Biochemist: The target is a DUF3574 domain-containing protein, with this sequence: MSLDRFALITVLAAMLTACAPMHGTGCASGEQALVHDSLFFGTGKPRGGVVTPAEWAEFLKGTVTPRFPQGLTVSPASGQWRGADGAIVQEASQVLQLIHPDDTASESAVQELVAAYKAQFQQEAVLRVKAMACVSF

The starting minibinder is: EPERVELEVNDKVTVIGIRISPGRYNVTLVEYDDEDNVIHVKIVATNVPREELEEVMKKAAEEYKKEQ

The predicted pose of the binder on its target:
């Protein structure tokens, strides 16, 4: 019994497992493959003070909602991390949840609102977590 | 009235008006890299009346060009 039969079976099995066409990224029937963006906005200002509730509400109304009128979710949060001096830094934050198509217009809109927040409130960074999701309504 | 108005300054820079309420707009200047990522936003004006929108956007574009 030669080992050539094992080699042929292995090669044939590998070829038969070739990638199937991507149809909806593995979402179930009735689901859509959409982008889930989670954005974490720190509210501490570099020169002291905070992004106030009124300032946050105006940023949502004037910058976020016009770009994502179909829906958004916002929740207050508390962020915590170890600073460079080893002390625990705690900061109030706002979490913005967006569901949108995987297209250039939506990507640009997210980048625009992030850049606007940084410019308006002198923030160096906004944590963005972007993932594909299976979404149903 | 439009929800979004764009004035292209060049292939890397666009001035954008966004409606925030009836007849009122916020205006920003947006800079892009070679891959169309946003690399900078300048806040030009807020709460701009509709009748002033095109003038505010055009002035922002002209001021940007002078700085180049």
């Amino acid at each position: 019994m030669s080992l050539d039969r094992f080699a042929l079976i292995t090669v044939l099995a590998a070829m038969l497992t070739a990638c199937a066409p991507m149809h909806g990224t593995g979402c179930a029937s009735g689901e859509q493959a959409l982008v889930h963006d989670s954005l974490f906005f720190g509210t501490g200002k570099p020169r002291g003070g905070v992004v106030t509730p009124a300032e946050w509400a105006e940023f949502l109304k004037g910058t976020v909602t016009p770009r994502f009128p179909q829906g958004l979710t916002v929740s207050p949060a508390s962020g915590q991390w170890r600073g460079a001096d080893g002390a625990i830094v705690q900061e109030a934050s706002q979490v913005l949840q967006l569901i949108h198509p995987d297209d250039t217009a939506s990507e640009s809109a997210v980048q625009e609102l992030v850049a606007a927040y940084k410019a308006q409130f002198q923030q160096e960074a906004v944590l963005r977590v972007k993932a594909m999701a299976c979404v149903s309504f | 009235e439009p929800e979004r108005v764009e004035l292209e300054v060049n292939d890397k820079v666009t001035v954008i008006g966004i409606r925030i309420s009836p007849g009122r707009y916020n205006v920003t200047l947006v800079e892009y890299d070679d891959e169309d990522n946003v690399i900078h936003v300048k806040i030009v004006a807020t709460n701009v009346p509709r009748e002033e929108l095109e003038e505010v956007m055009k002035k922002a574009a002209e001021e940007y060009k002078k700085e180049q």

Structural biologist: Every structure and binding effect we discuss is a computational prediction, not a measurement.

Biochemist: The first round puts T14K and H40D into the binder. Which way do they shift predicted affinity?

Structural biologist: Sharply upward, so both enter the parent sequence, the best design so far. Binder position 14 has no stable target contact as threonine or lysine. His40 has none either, while Asp40 only grazes the target's Ala115 and Ala119. These contacts don't explain the gain or show which mutation supplies it.

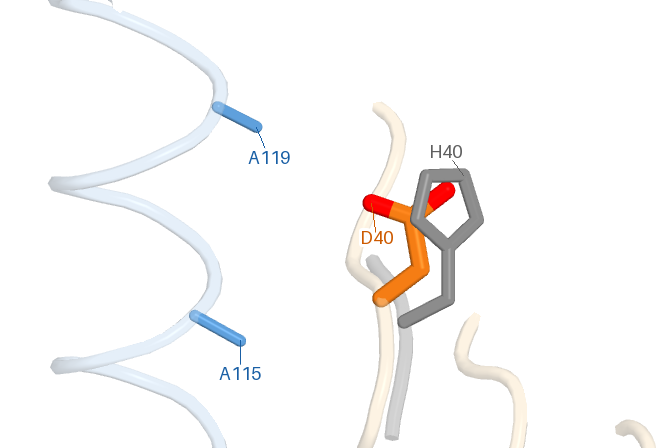
H40D beside target Ala115 and Ala119, with the old side chain in gray, the new one in orange and target residues in blue. Here and below, any dashes link polar atoms that lie close in one sampled model; the text counts only contacts that most of the models share.

Biochemist: Say whether Y32N raises binding.

Structural biologist: It doesn't; predicted binding is flat, and the parent sequence stays. Tyr32, on the binder's third strand, just brushes the target's Glu112, and asparagine makes no lasting contact. That light touch seems dispensable.

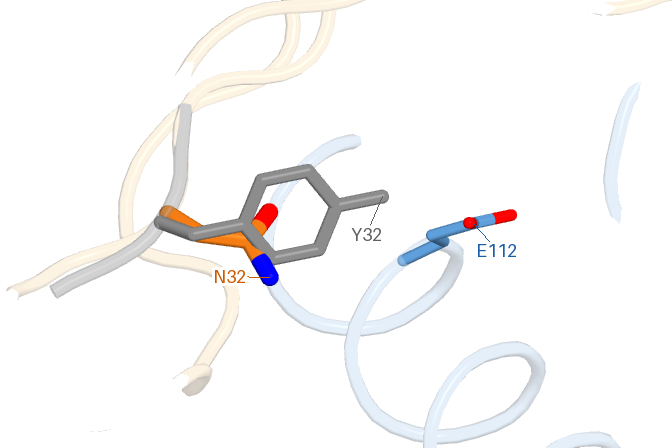
Y32N with target Glu112.

Biochemist: Is N26T with D36Y something I'd regret ordering, binding-wise?

Structural biologist: Probably; modelled binding gets far worse. In the parent sequence, Asn26 on the third strand hydrogen-bonds to the backbone of target Gly62, and the binder's loop residue Asp36 skims target Gln111. The variant can't be placed reliably on the target, so its contacts are unknown, and either mutation could be responsible.

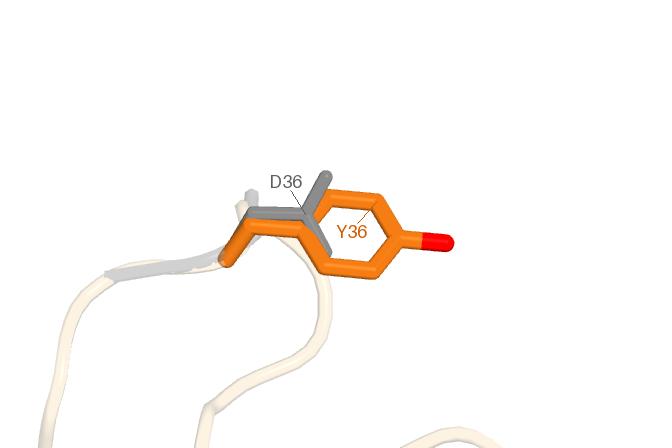
D36Y, with no target residue near enough to draw.

Biochemist: What is the expected affinity change for E3Q with S21E?

Structural biologist: An increase, and both are carried forward. In a binder loop, Glu3 has no regular partner, whereas Gln3 hydrogen-bonds to the backbone of target Pro66. An amide can donate a hydrogen bond to a carbonyl, which a carboxylate cannot. That is a plausible cause, since binder position 21 holds no contact before or after, but the mutations aren't tested separately.

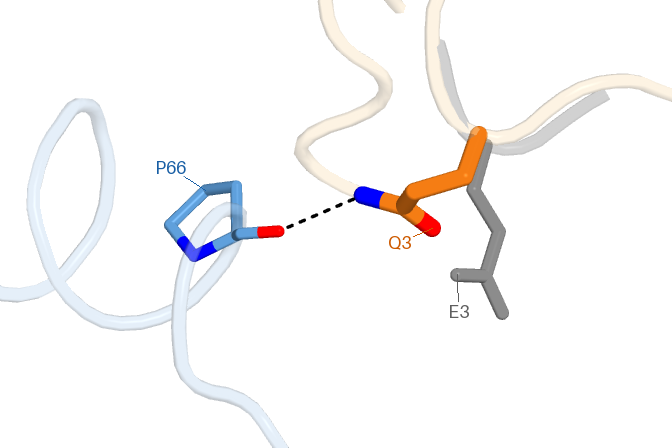
E3Q with target Pro66.

Biochemist: Predict the direction in which I18V plus I20L shifts affinity.

Structural biologist: Neither direction; computed affinity is about the same, so both isoleucines stay on the binder's second strand. Ile18 rests against target Pro66 and Arg67, while the shorter valine keeps only Pro66. Binder Ile20 lies against target Gly62 and Pro66, while leucine meets Lys61 instead. Binder Val30 also gains packing against target Glu112, so losses and gains may cancel.

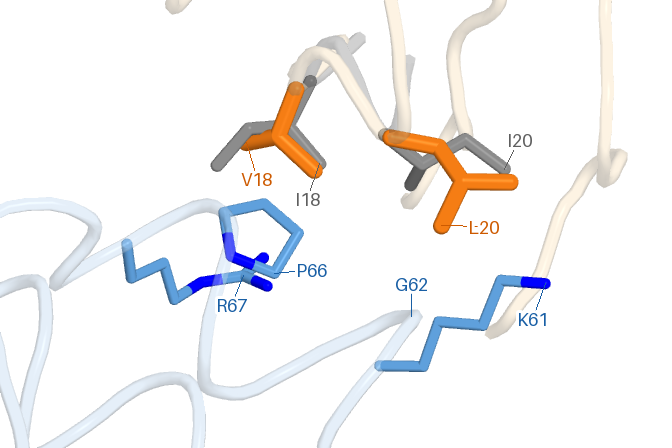
I20L and I18V with target Lys61, Gly62, Pro66 and Arg67.

Biochemist: Does T28E raise binding?

Structural biologist: It does in the prediction, and it joins the parent sequence. Thr28, on the binder's third strand, scarcely reaches target Arg67, but Glu28 forms a salt bridge with it. Glutamate is longer and negatively charged, which likely gives it both the reach and the chemistry to pair with arginine's positive guanidinium group. The gain comes even though binder Asn26 loses its hydrogen bond to target Gly62.

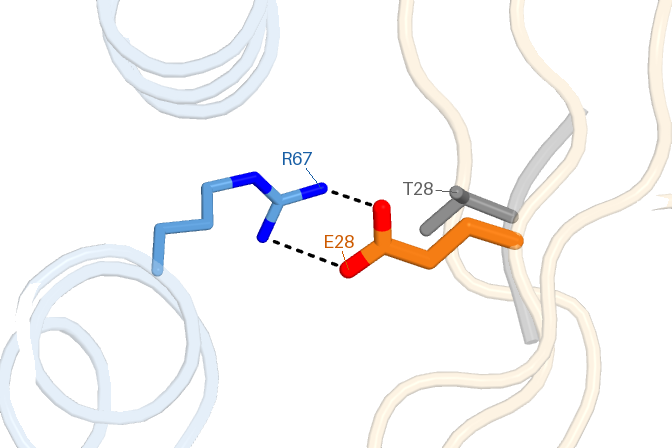
T28E with target Arg67.

Biochemist: Would I regret ordering V41I?

Structural biologist: Probably; predicted binding gets worse, so valine stays. On the binder's fourth strand, both side chains pack against Glu112, Ala115 and Ala116 of a target helix. The unchanged partners don't explain the loss, though the extra carbon may be awkward to fit against those small alanines.

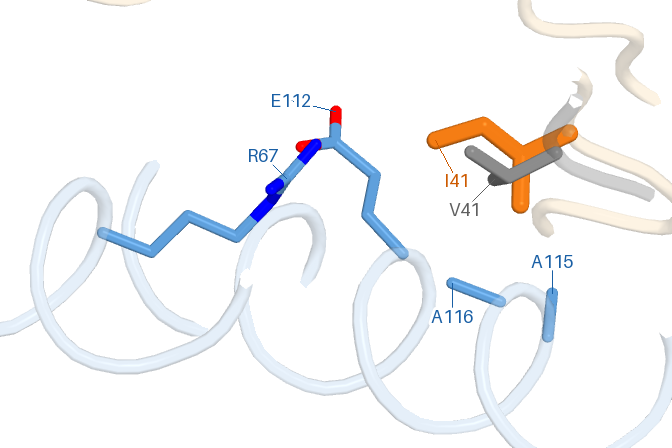
V41I with target Arg67, Glu112, Ala115 and Ala116.

Biochemist: What affinity change is expected from I16N with V30H?

Structural biologist: None to speak of, and neither is kept. Binder Ile16 lightly touches target Arg67 and Glu112, and asparagine gives that up. At binder position 30, histidine packs against Glu112, which valine only grazes. Meanwhile, binder Ile18 loses its packing with target Pro66 and Arg67. It looks like an even trade.

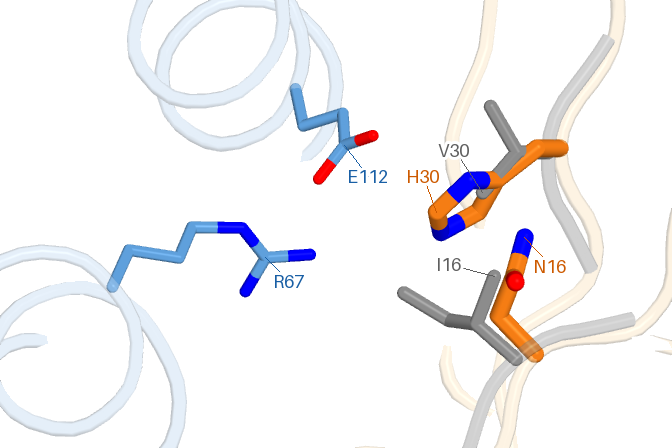
V30H and I16N with target Arg67 and Glu112.

Biochemist: Which way does D40R with V41T move affinity?

Structural biologist: Downward; affinity is predicted to drop. Binder Asp40 brushes target Ala115 and Ala119, and arginine brushes only Ala115. Binder Thr41 keeps valine's packing against target Glu112, but swaps the packing against Ala115 and Ala116 for a hydrogen bond to the Ala116 backbone. Binder Val30 also settles against Glu112. A hydroxyl may suit the alanine patch less well than a methyl, although the arginine could contribute too.

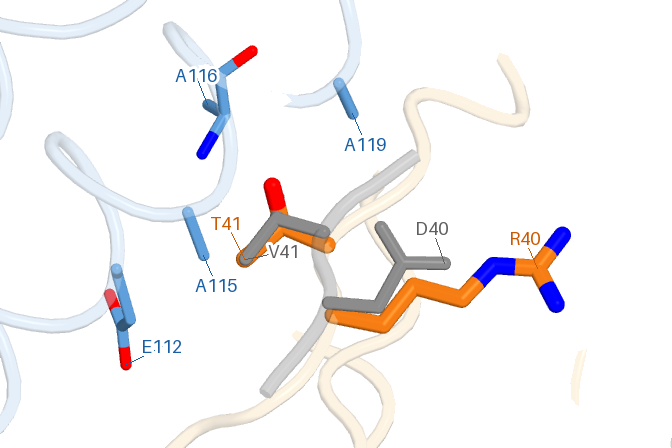
V41T and D40R with target Glu112, Ala115, Ala116 and Ala119.

Biochemist: Say whether N26H with E28Y raises binding.

Structural biologist: It doesn't; it lowers predicted binding greatly. In the parent sequence, Asn26 now just skims target Gly62, and Glu28 pairs with target Arg67. No trustworthy bound arrangement emerges for the variant. Tyrosine is uncharged and can't replace that salt bridge, which is a likely reason, but the histidine's share is unknown.

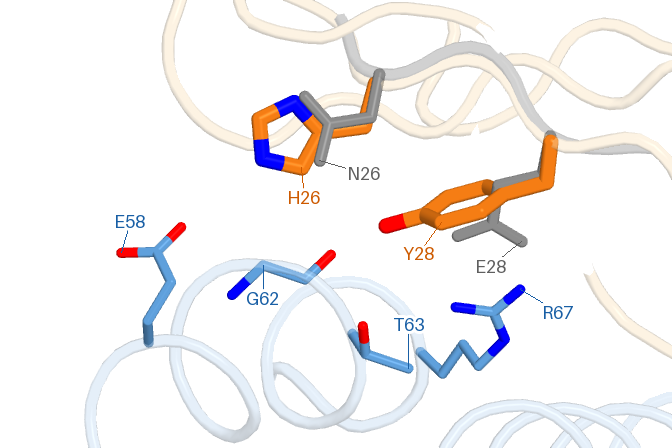
E28Y and N26H laid onto the parent sequence's pose, with target Glu58, Gly62, Thr63 and Arg67.

Biochemist: Is N37L with V41S an order I'd regret?

Structural biologist: Probably; computed binding is much worse. The binder's loop residue Asn37 hydrogen-bonds to target Gln111, whereas leucine, with no polar side-chain group, hardly meets it. Binder Ser41 still sits against target Glu112, Ala115 and Ala116, but offers less nonpolar surface than valine. The missing hydrogen bond, poorer packing or both could account for the loss.

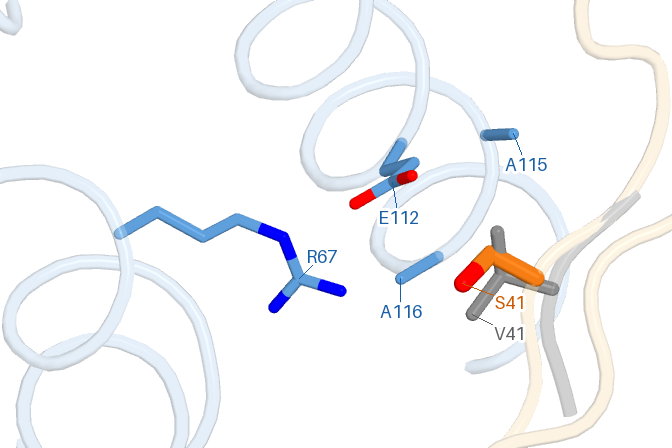
V41S with target Arg67, Glu112, Ala115 and Ala116.

Biochemist: What is the expected affinity change for N26V with V41S?

Structural biologist: A large decrease. The parent sequence has Asn26 glancing off target Gly62 and Val41 seated against target Glu112, Ala115 and Ala116. The variant's placement is too uncertain to assign contacts. Serine at binder position 41 now appears in two large losses, which casts suspicion on it without isolating it.

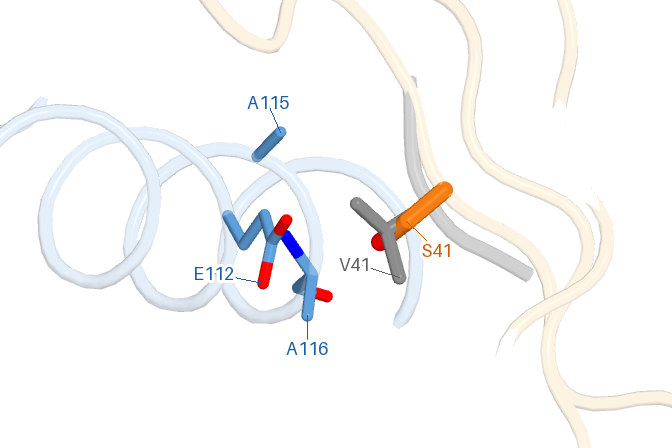
V41S laid onto the parent sequence's pose, with target Glu112, Ala115 and Ala116.

Biochemist: Predict how E28A shifts affinity.

Structural biologist: Steeply downward, by the prediction. Binder Glu28 makes the salt bridge to target Arg67, and alanine keeps no stable contact with the target. With no second mutation involved, this is good evidence that the glutamate side chain matters.

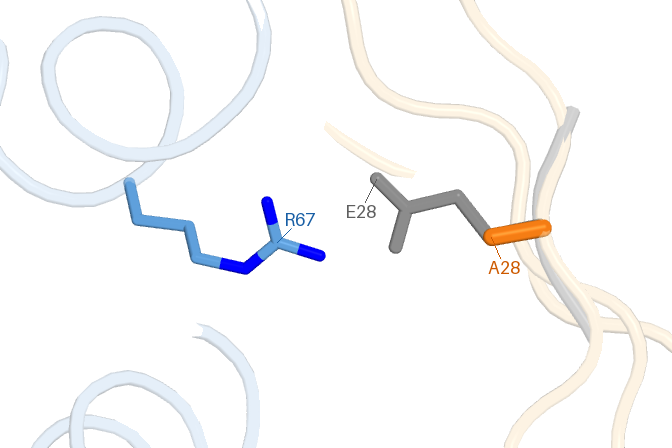
E28A with target Arg67.

Biochemist: Does V5I with N37D raise binding?

Structural biologist: It doesn't; modelled binding is level, and the parent sequence stands. Position 5, on the binder's first strand, has no persistent target contact either way. Binder Asp37 keeps asparagine's hydrogen bond to target Gln111 and also packs against it. Aspartate is similar in size and can accept a hydrogen bond from glutamine, which may be why it is tolerated.

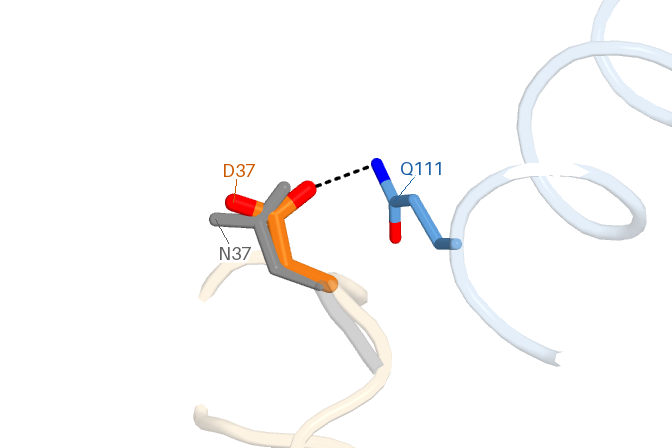
N37D with target Gln111.

Biochemist: Would I regret ordering E28W, binding-wise?

Structural biologist: Probably; predicted binding gets far worse. Binder Trp28 lies against target Thr63, Arg67 and Ala116, but the salt bridge is gone. Elsewhere, binder Gln3 and Val30 gain packing against target Pro69 and Glu112 respectively, while binder Ile20 loses its packing against target Gly62. The added contacts apparently can't make up for the charge pair.

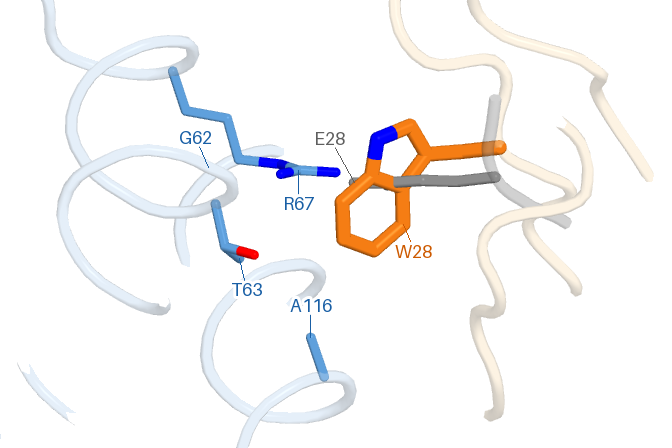
E28W with target Gly62, Thr63, Arg67 and Ala116.

Biochemist: What change in affinity is expected for D40H?

Structural biologist: None to speak of, so Asp40 stays in the binder. Both side chains only graze target Ala115 and Ala119. This restores the starting histidine, so aspartate seems unnecessary in the current parent sequence. That hints at a role for T14K in the first round, but other positions have changed since, and that gain remains unexplained.

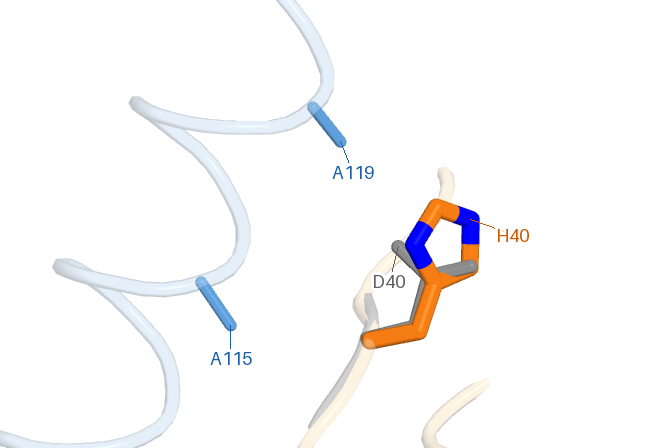
D40H with target Ala115 and Ala119.

Biochemist: In which direction does N37D alone shift affinity?

Structural biologist: Neither; predicted affinity is essentially unchanged, and the binder keeps Asn37. Both residues hydrogen-bond to target Gln111, which suggests that a hydrogen-bonding group matters more here than its charge.

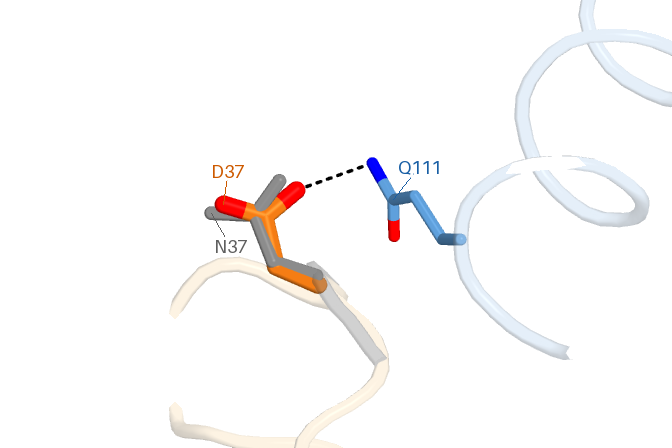
N37D with target Gln111.

Biochemist: Say whether R19K with E28L raises binding.

Structural biologist: It doesn't; computed binding falls a long way. In the parent sequence, Arg19 on the second strand brushes target Pro66, and Glu28 bridges to target Arg67. The variant has no dependable placement. Lysine preserves arginine's charge while leucine removes glutamate's, so E28L is the likelier cause, in line with the other uncharged replacements there.

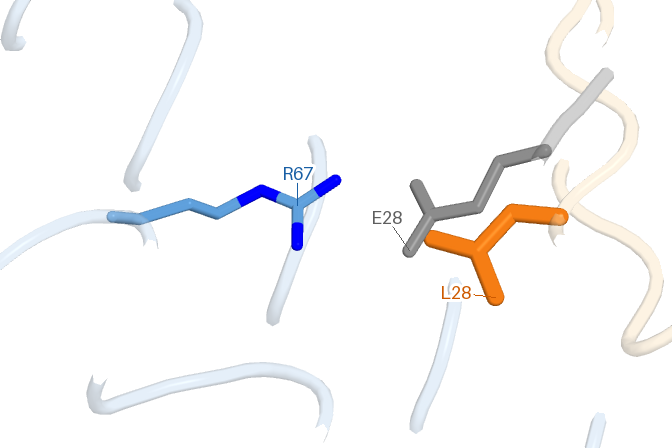
E28L laid onto the parent sequence's pose, with target Arg67.

Biochemist: What is the expected affinity change for R4K?

Structural biologist: A decrease, so arginine stays. Arg4, on the binder's first strand, forms a salt bridge with target Glu112 despite lying near the similarly charged target Arg67. Lysine keeps the bridge and no longer sits close to Arg67, so the contacts don't explain the loss. Perhaps arginine's broader guanidinium group holds the carboxylate better.

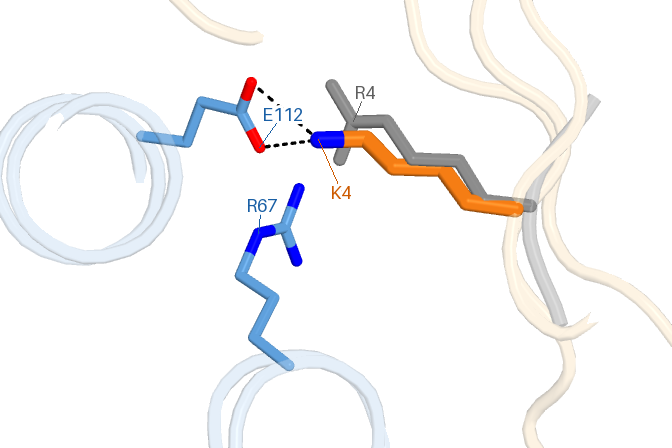
R4K with target Arg67 and Glu112.

Biochemist: Which design comes out best overall?

Structural biologist: The one carrying E3Q, T14K, S21E, T28E and H40D. It is predicted to bind far better than the start, with a confidently modelled interface. Its sequence is: EPQRVELEVNDKVKVIGIRIEPGRYNVELVEYDDEDNVIDVKIVATNVPREELEEVMKKAAEEYKKEQ

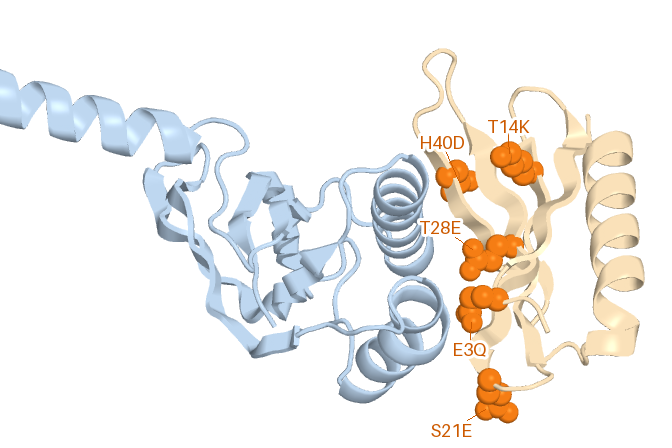
The whole final complex, with the target in pale blue, the binder in pale orange and side chains that differ from the start as orange spheres.

Biochemist: So what does this target want from a binder?

Structural biologist: The predictions favor engaging two helical patches. At the first, the clearest preference is glutamate at binder position 28, paired with target Arg67. Around it, binder Ile18 and Ile20 cover target Pro66, Arg67 and Gly62, with valine and leucine tolerated together. Binder Gln3 adds a hydrogen bond to the Pro66 backbone.

At the second patch, they favor arginine at binder position 4 for target Glu112, and asparagine or aspartate at position 37 for target Gln111. Binder Val38 packs against both and makes a backbone hydrogen bond to Gln111. A compact, nonpolar valine at binder position 41 suits target Ala115 and Ala116.

They disfavor uncharged residues at binder position 28, whether small or bulky, as well as lysine at 4 and isoleucine at 41. Polar residues at 41, leucine at 37 and replacements of Asn26 also look risky, though that evidence comes only from paired mutations.